# Side-chain replacements in a minibinder against a Flavobacteriaceae STAS/SEC14 domain-containing protein

The site on this STAS/SEC14 domain-containing protein from Flavobacteriaceae poses a problem of mixed chemistry. Aromatic and aliphatic side chains lie among asparagines and basic residues, so a binder must cover nonpolar surface without stranding polar groups. The starting design is an 83-residue minibinder that presents two helices to the site. Structures and outcomes alike are computed predictions, not assay measurements.

Target sequence: MDQPNHTVELDFSVLQFYDYYVVSRLREDVVFDRPQVKELVEVCNHYFEDRHFVYISQRVHNYNVNPTIYLKLEEARHLCGIAIVSQKTSALNMAAFEKNFAKVPFEVFLDLKEAQKWAKQMLKERR

Starting binder: NEEELEEYEEELEEEAINLQNALKAILDYMEEIEESDEDEEEKEKELEFLAEARKKFQKFLKEVKEEIKRVREERERERRERQ

Predicted structure:
Amino acid sequence: MDQPNHTVELDFSVLQFYDYYVVSRLREDVVFDRPQVKELVEVCNHYFEDRHFVYISQRVHNYNVNPTIYLKLEEARHLCGIAIVSQKTSALNMAAFEKNFAKVPFEVFLDLKEAQKWAKQMLKERR
Amino acid sequence: NEEELEEYEEELEEEAINLQNALKAILDYMEEIEESDEDEEEKEKELEFLAEARKKFQKFLKEVKEEIKRVREERERERRERQ
Repeated sequence: MDQPNHTVELDFSVLQFYDYYVVSRLREDVVFDRPQVKELVEVCNHYFEDRHFVYISQRVHNYNVNPTIYLKLEEARHLCGIAIVSQKTSALNMAAFEKNFAKVPFEVFLDLKEAQKWAKQMLKERR
Repeated sequence: NEEELEEYEEELEEEAINLQNALKAILDYMEEIEESDEDEEEKEKELEFLAEARKKFQKFLKEVKEEIKRVREERERERRERQ
């Protein structure tokens, strides 16, 4: 039973922090653009400090993402992977295009448990 | 069936809007890079990457729009058959 260590509620997402990854569930009908990414990076950097982590985006609904946000993620100092989780076809298709902009490992999953397993494997490789 | 086609069309329309928004964001960023103080060689690399990404998004948007047209025609045909 994996309970989050800490939960943060933002206007655009609910973040559940674990030891080595964060699960972000984007709220319905929000835009995920540079201001949202800046706030997200600040919160993640504060929580993880000098620990490597994976960002898991749980996308239940359609979402609007500026794909260029991935090109400037250098401020996320210890981000080592991005996982997208969705069963909605349009979200999976859009994530595939977003992957082209990612500068860290970026994978798409149908199931949150598979994404969590991947995140733990990514962090094992960093040790 | 009619409900499944309606939901499918709605998803396609949302996808088209998201792709159009992404294309606008890419164009806006390309303009930002062109106006920046970055080294010309770096600008050229970034613009080439963004141009290629734009082509991929444009191609997929075209495919989504064609599928919306097909679904709308299917729904209209089903409506006529029920009369």

Each design is made from the running best and compared with it, and its replacements carry forward only if it ranks better. Replaced positions always belong to the binder.

## E to D at position 11 and A to Y at position 25

Predicted binding is essentially unchanged. On the first helix, Y25 lies along the target loop from N64 to P67, where alanine reached only N66, yet the wider contact brings no net gain. D11, like the glutamate, only grazes target K88 and S90.

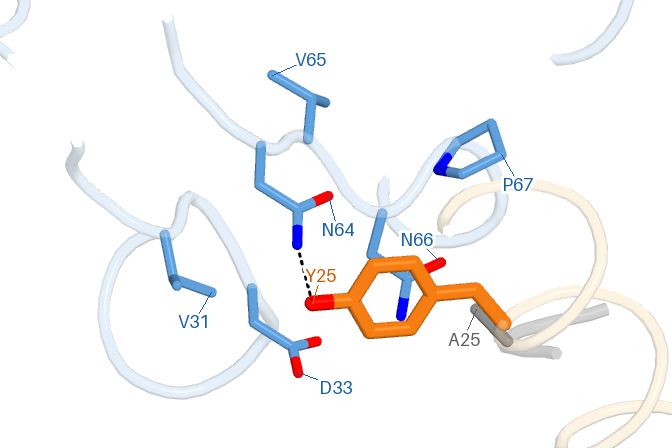
A to Y at position 25 beside target N64 to P67, with the old side chain gray, the new one orange and the target blue. Throughout, dashed lines are the polar contacts of just the one model drawn; the text goes by what most predictions agree on, which may be fewer bonds.

## Y to I at position 29 and L to H at position 50

This design ranks far worse, and no reliable complex is predicted. Y29 rested against target R34, T68 and L71, while L50, on the second helix, skirted T68, L71 and F101. Isoleucine offers R34 no polar partner and histidine brings polarity to a greasy patch, so either could be responsible.

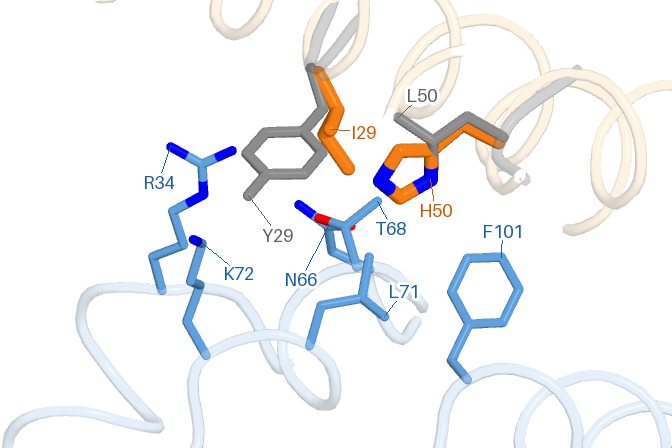
Y to I at position 29 and L to H at position 50, overlaid on the earlier pose near target R34, L71 and F101.

## A to S at position 22, Y to E at position 29 and A to Q at position 53

The modelled interaction gets stronger, making this the running best. E29 gives up the ring's contact with target L71 but forms salt bridges with R34 and K72. Q53 still touches target F101 and adds a hydrogen bond to N100, while S22 stays against P67. The new polar pairings plausibly explain the gain, though none is tested alone.

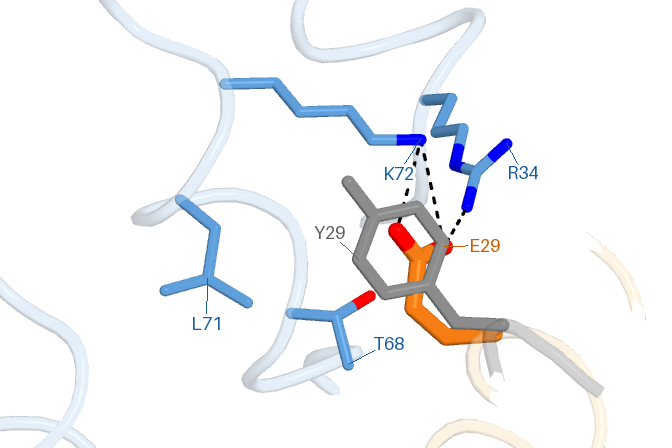
Y to E at position 29, with target R34, T68, L71 and K72.

## E to M at position 14 and F to A at position 49

Predicted affinity decreases sharply, leaving no dependable pose. Methionine cannot keep the salt bridge from E14 to target K88, and alanine removes the ring that met target F101. The two losses cannot be separated here.

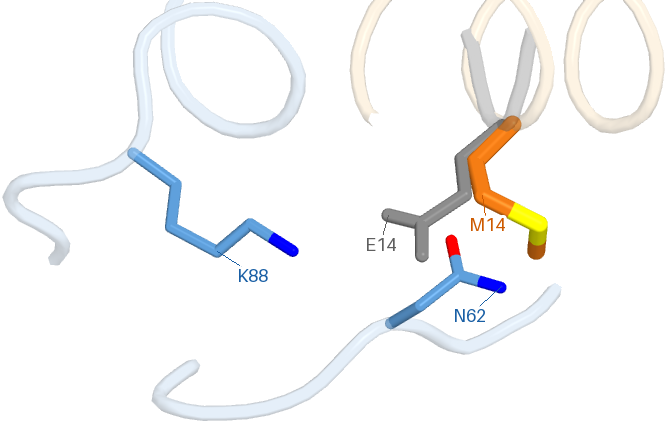
E to M at position 14, overlaid on the earlier pose near target N62 and K88.

## E to K at position 11 and L to A at position 50

Predicted binding is much weaker, and the binder's placement becomes uncertain. E11 accepted hydrogen bonds from the backbone of target T89 and S90, which lysine cannot do, and a positive charge may repel target K88. Shortening L50 could also loosen packing near target L71 and F101.

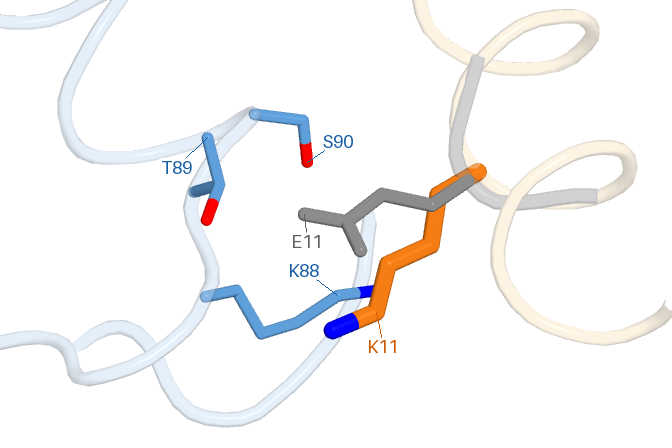
E to K at position 11, overlaid on the earlier pose near target K88, T89 and S90.

## N to A at position 18 and A to Y at position 25

This design ranks better and becomes the running best. A18 loses a hydrogen bond to target N62 but stays against M94, a nonpolar partner suited to a methyl group. Y25 covers target P67 as well as N66. Since tyrosine brought no gain earlier, the benefit may come from A18 or from the changed surroundings.

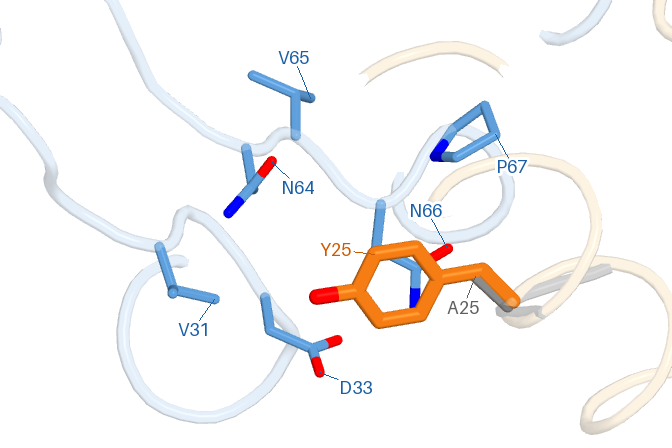
A to Y at position 25, with target N64, V65, N66 and P67.

## L to A at position 12, R to A at position 80 and Q to N at position 83

The ranking hardly moves. None of these positions makes lasting contact with the target, before or after replacement.

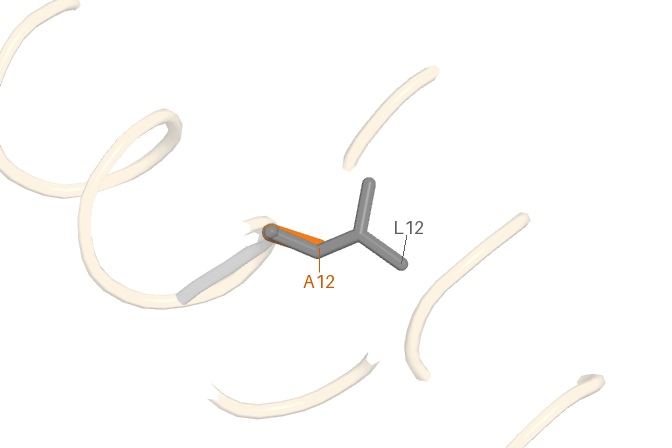
L to A at position 12, with no target residue close enough to draw.

## E to D at positions 11 and 40

Predicted affinity stays about level. The shorter D11 keeps a backbone hydrogen bond to target S90, adds another to that serine and touches K88, but loses the bond to T89. Position 40 lies off the interface.

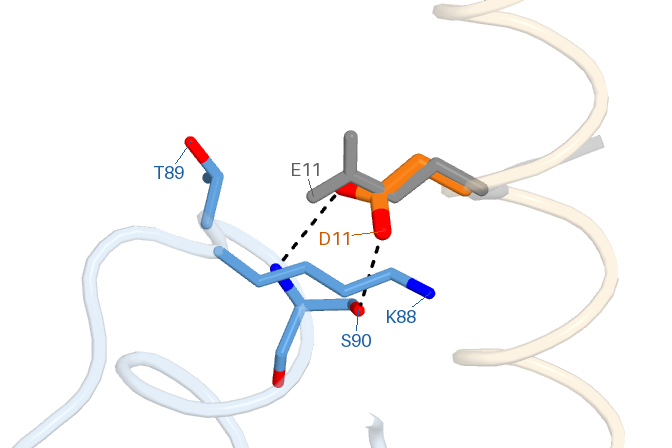
E to D at position 11, with target K88, T89 and S90.

## E to V at position 14, Q to K at position 58 and E to A at position 66

The modelled interaction holds steady. V14 exchanges the salt bridge with target K88 for packing against N62, and the other two positions have no stable partner. The bridge appears dispensable, which casts suspicion on the loss of F49 in the earlier design with M14.

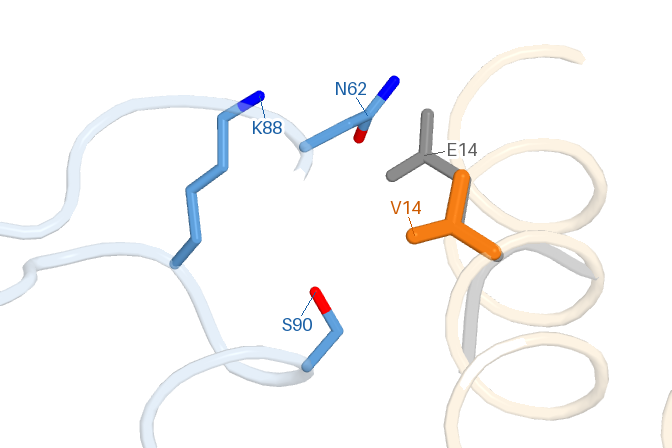
E to V at position 14, with target N62, K88 and S90.

## E to L at position 15 and F to V at position 49

The design ranks far worse and lacks a credible docked structure. Leucine cannot reproduce the hydrogen bond from E15 to target N93. Valine is nonpolar but probably too short to span target L71 and F101 as F49 did.

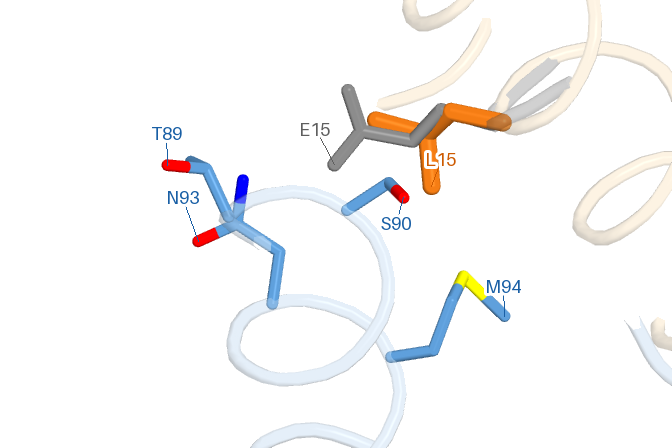
E to L at position 15, overlaid on the earlier pose near target S90 and N93.

## E to N at position 29, F to R at position 49 and F to I at position 60

The modelled interaction gets much weaker, with no trustworthy pose. N29 lacks the charge that paired with target R34 and K72, R49 brings charge to target L71 and F101, and I60 removes a ring from target N93 and F97. Any of these could contribute.

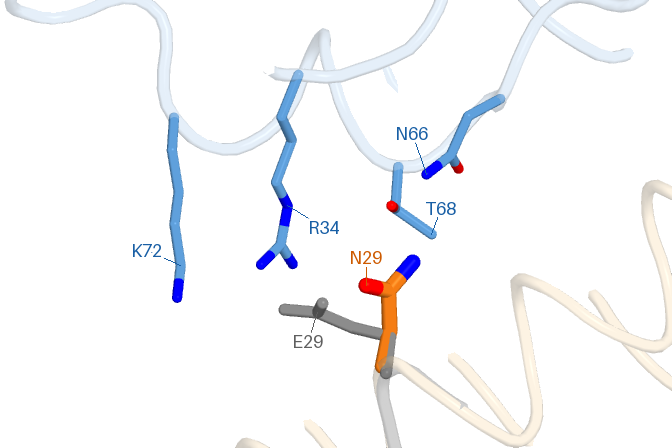
E to N at position 29, overlaid on the earlier pose near target R34, T68 and K72.

## E to T at position 11 and Q to Y at position 53

Predicted affinity decreases steeply, although a complex is still modelled. T11 touches target T89 and S90 without the former hydrogen bonds. Y53 gives up target N100 and bonds to the backbone of P67, while binder E29 loses target T68 and K72. The bulky ring may disturb that neighboring network.

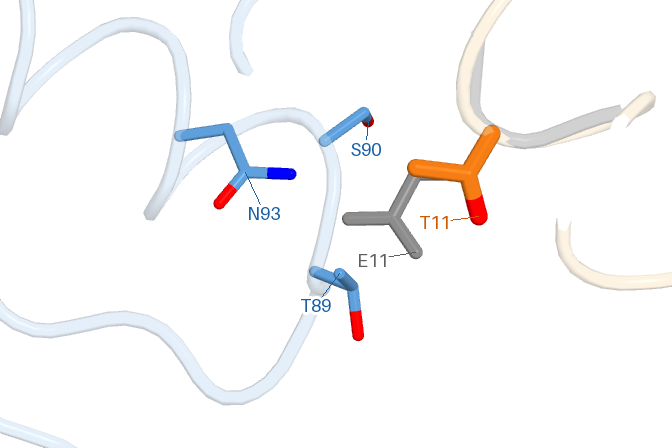
E to T at position 11 near target T89, S90 and N93, with the old binder overlaid on the new pose.

## E to V at position 14 and Y to F at position 25

Predicted binding is neither stronger nor weaker. V14 again trades target K88 for N62. F25 keeps target N66 and P67 and also touches D33, suggesting that the ring can serve without its hydroxyl.

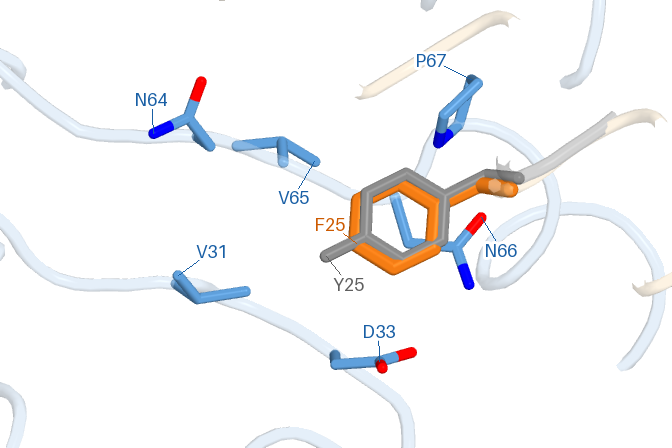
Y to F at position 25, with target D33, N66 and P67.

## E to D at position 11 and F to A at position 57

Predicted affinity increases, and both replacements enter the running best. D11 hydrogen-bonds to target S90 as it did before. A57 retains only target F97, giving up P67 and F101, while binder I26 now reaches F97. Because D11 made little difference on the same background, A57 is the likelier cause, perhaps by letting the helices settle closer to the target.

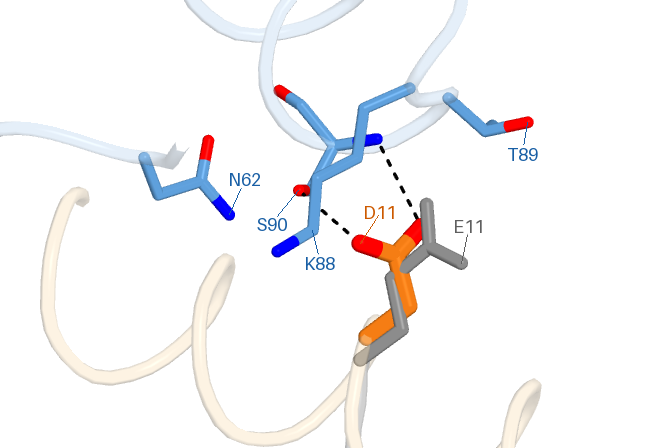
E to D at position 11, with target N62, K88, T89 and S90.

## E to K at position 48 and Q to N at position 83

This design ranks about level with the running best. Neither position engages the target consistently, which fits the indifference to charge reversal at 48.

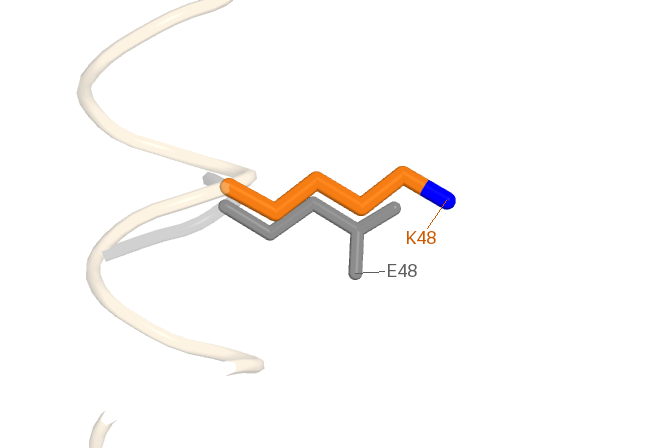
E to K at position 48, with no target residue within drawing range.

## E to V at position 14 and Q to K at position 20

Little changes in predicted affinity. V14 drops the bridge to target K88, this time resting on Y63, and position 20 has no regular contact.

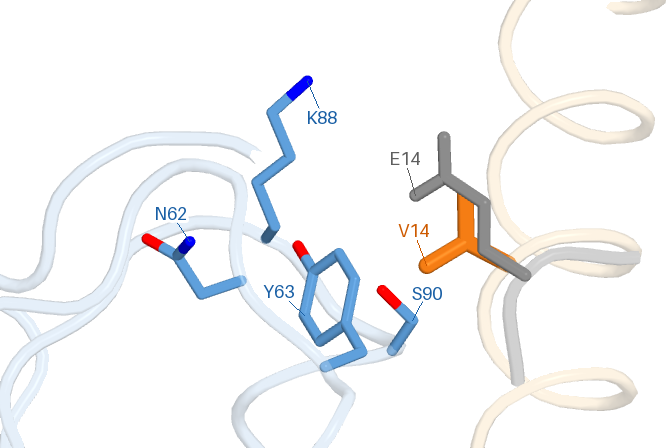
E to V at position 14, with target N62, Y63, K88 and S90.

## I to S at position 26 and E to L at position 29

Predicted binding is far weaker, and no convincing pose emerges. Serine withdraws nonpolar bulk from target F97 and F101, while leucine cannot form salt bridges with target R34 and K72. Both replacements seem mismatched to their surroundings.

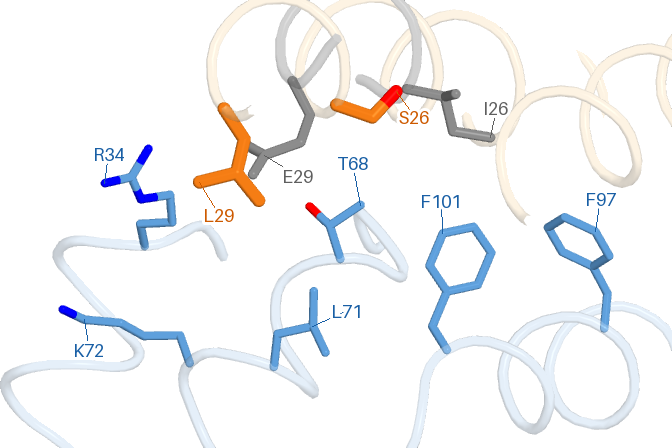
I to S at position 26 and E to L at position 29, overlaid on the earlier pose near target R34, K72, F97 and F101.

## Y to T at position 25 and I to L at position 26

This design ranks much worse. Y25 lay along target N64 to P67 and hydrogen-bonded to N64, whereas T25 reaches only N66. L26 keeps target F101 but swaps F97 for P67, and binder F49 loses target L71. Lost coverage and altered side-chain shape may both matter.

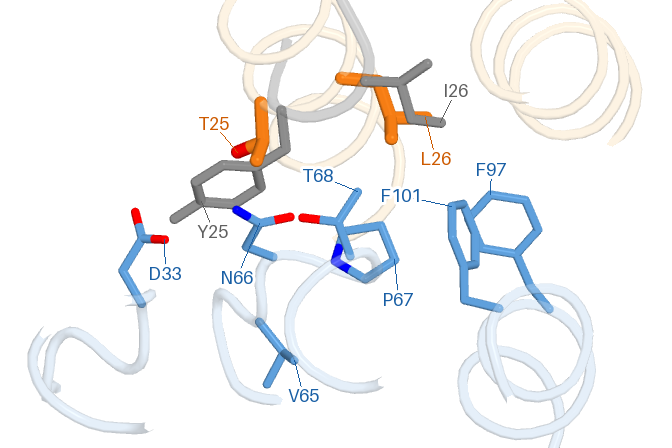
Y to T at position 25 and I to L at position 26, with target N66, P67, F97 and F101.

## What the target asks of a binder

The best design overall carries D11, A18, S22, Y25, E29, Q53 and A57. It ranks far better than the start, and its interface is predicted with confidence.

Final binder: NEEELEEYEEDLEEEAIALQNSLKYILDEMEEIEESDEDEEEKEKELEFLAEQRKKAQKFLKEVKEEIKRVREERERERRERQ

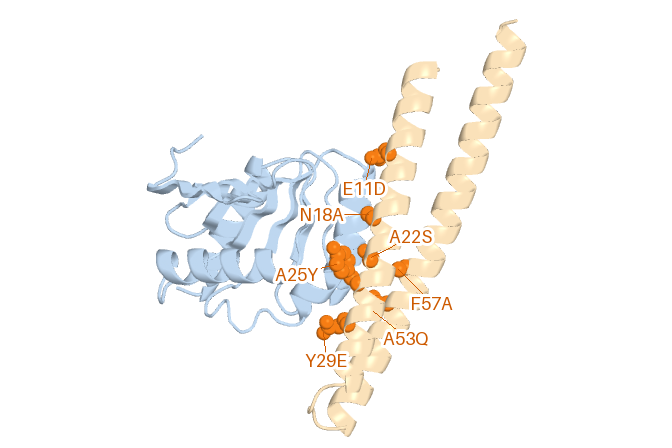
The final complex, with the target pale blue, the binder pale orange and the replaced side chains as orange spheres.

The predictions favor a nonpolar center, with binder I26, F49 and F60 covering target L71, F97 and F101, and an aromatic ring at 25 along the N64 to P67 loop. Small side chains suit binder positions 18, 22 and 57. Around this center, they favor acids at 29 and 32 facing target R34 and K72, an acid at 11 by target S90, and hydrogen-bonding E15 and Q53 for target N93 and N100. Position 14 tolerates valine, and the replacements away from the interface change little.

The predictions argue against replacing binder I26, F49 or L50, removing the acid at 11, 15 or 29, shrinking the ring at 25, or placing tyrosine at 53. Each warning comes from designs with several replacements, so the share of any single position remains an inference.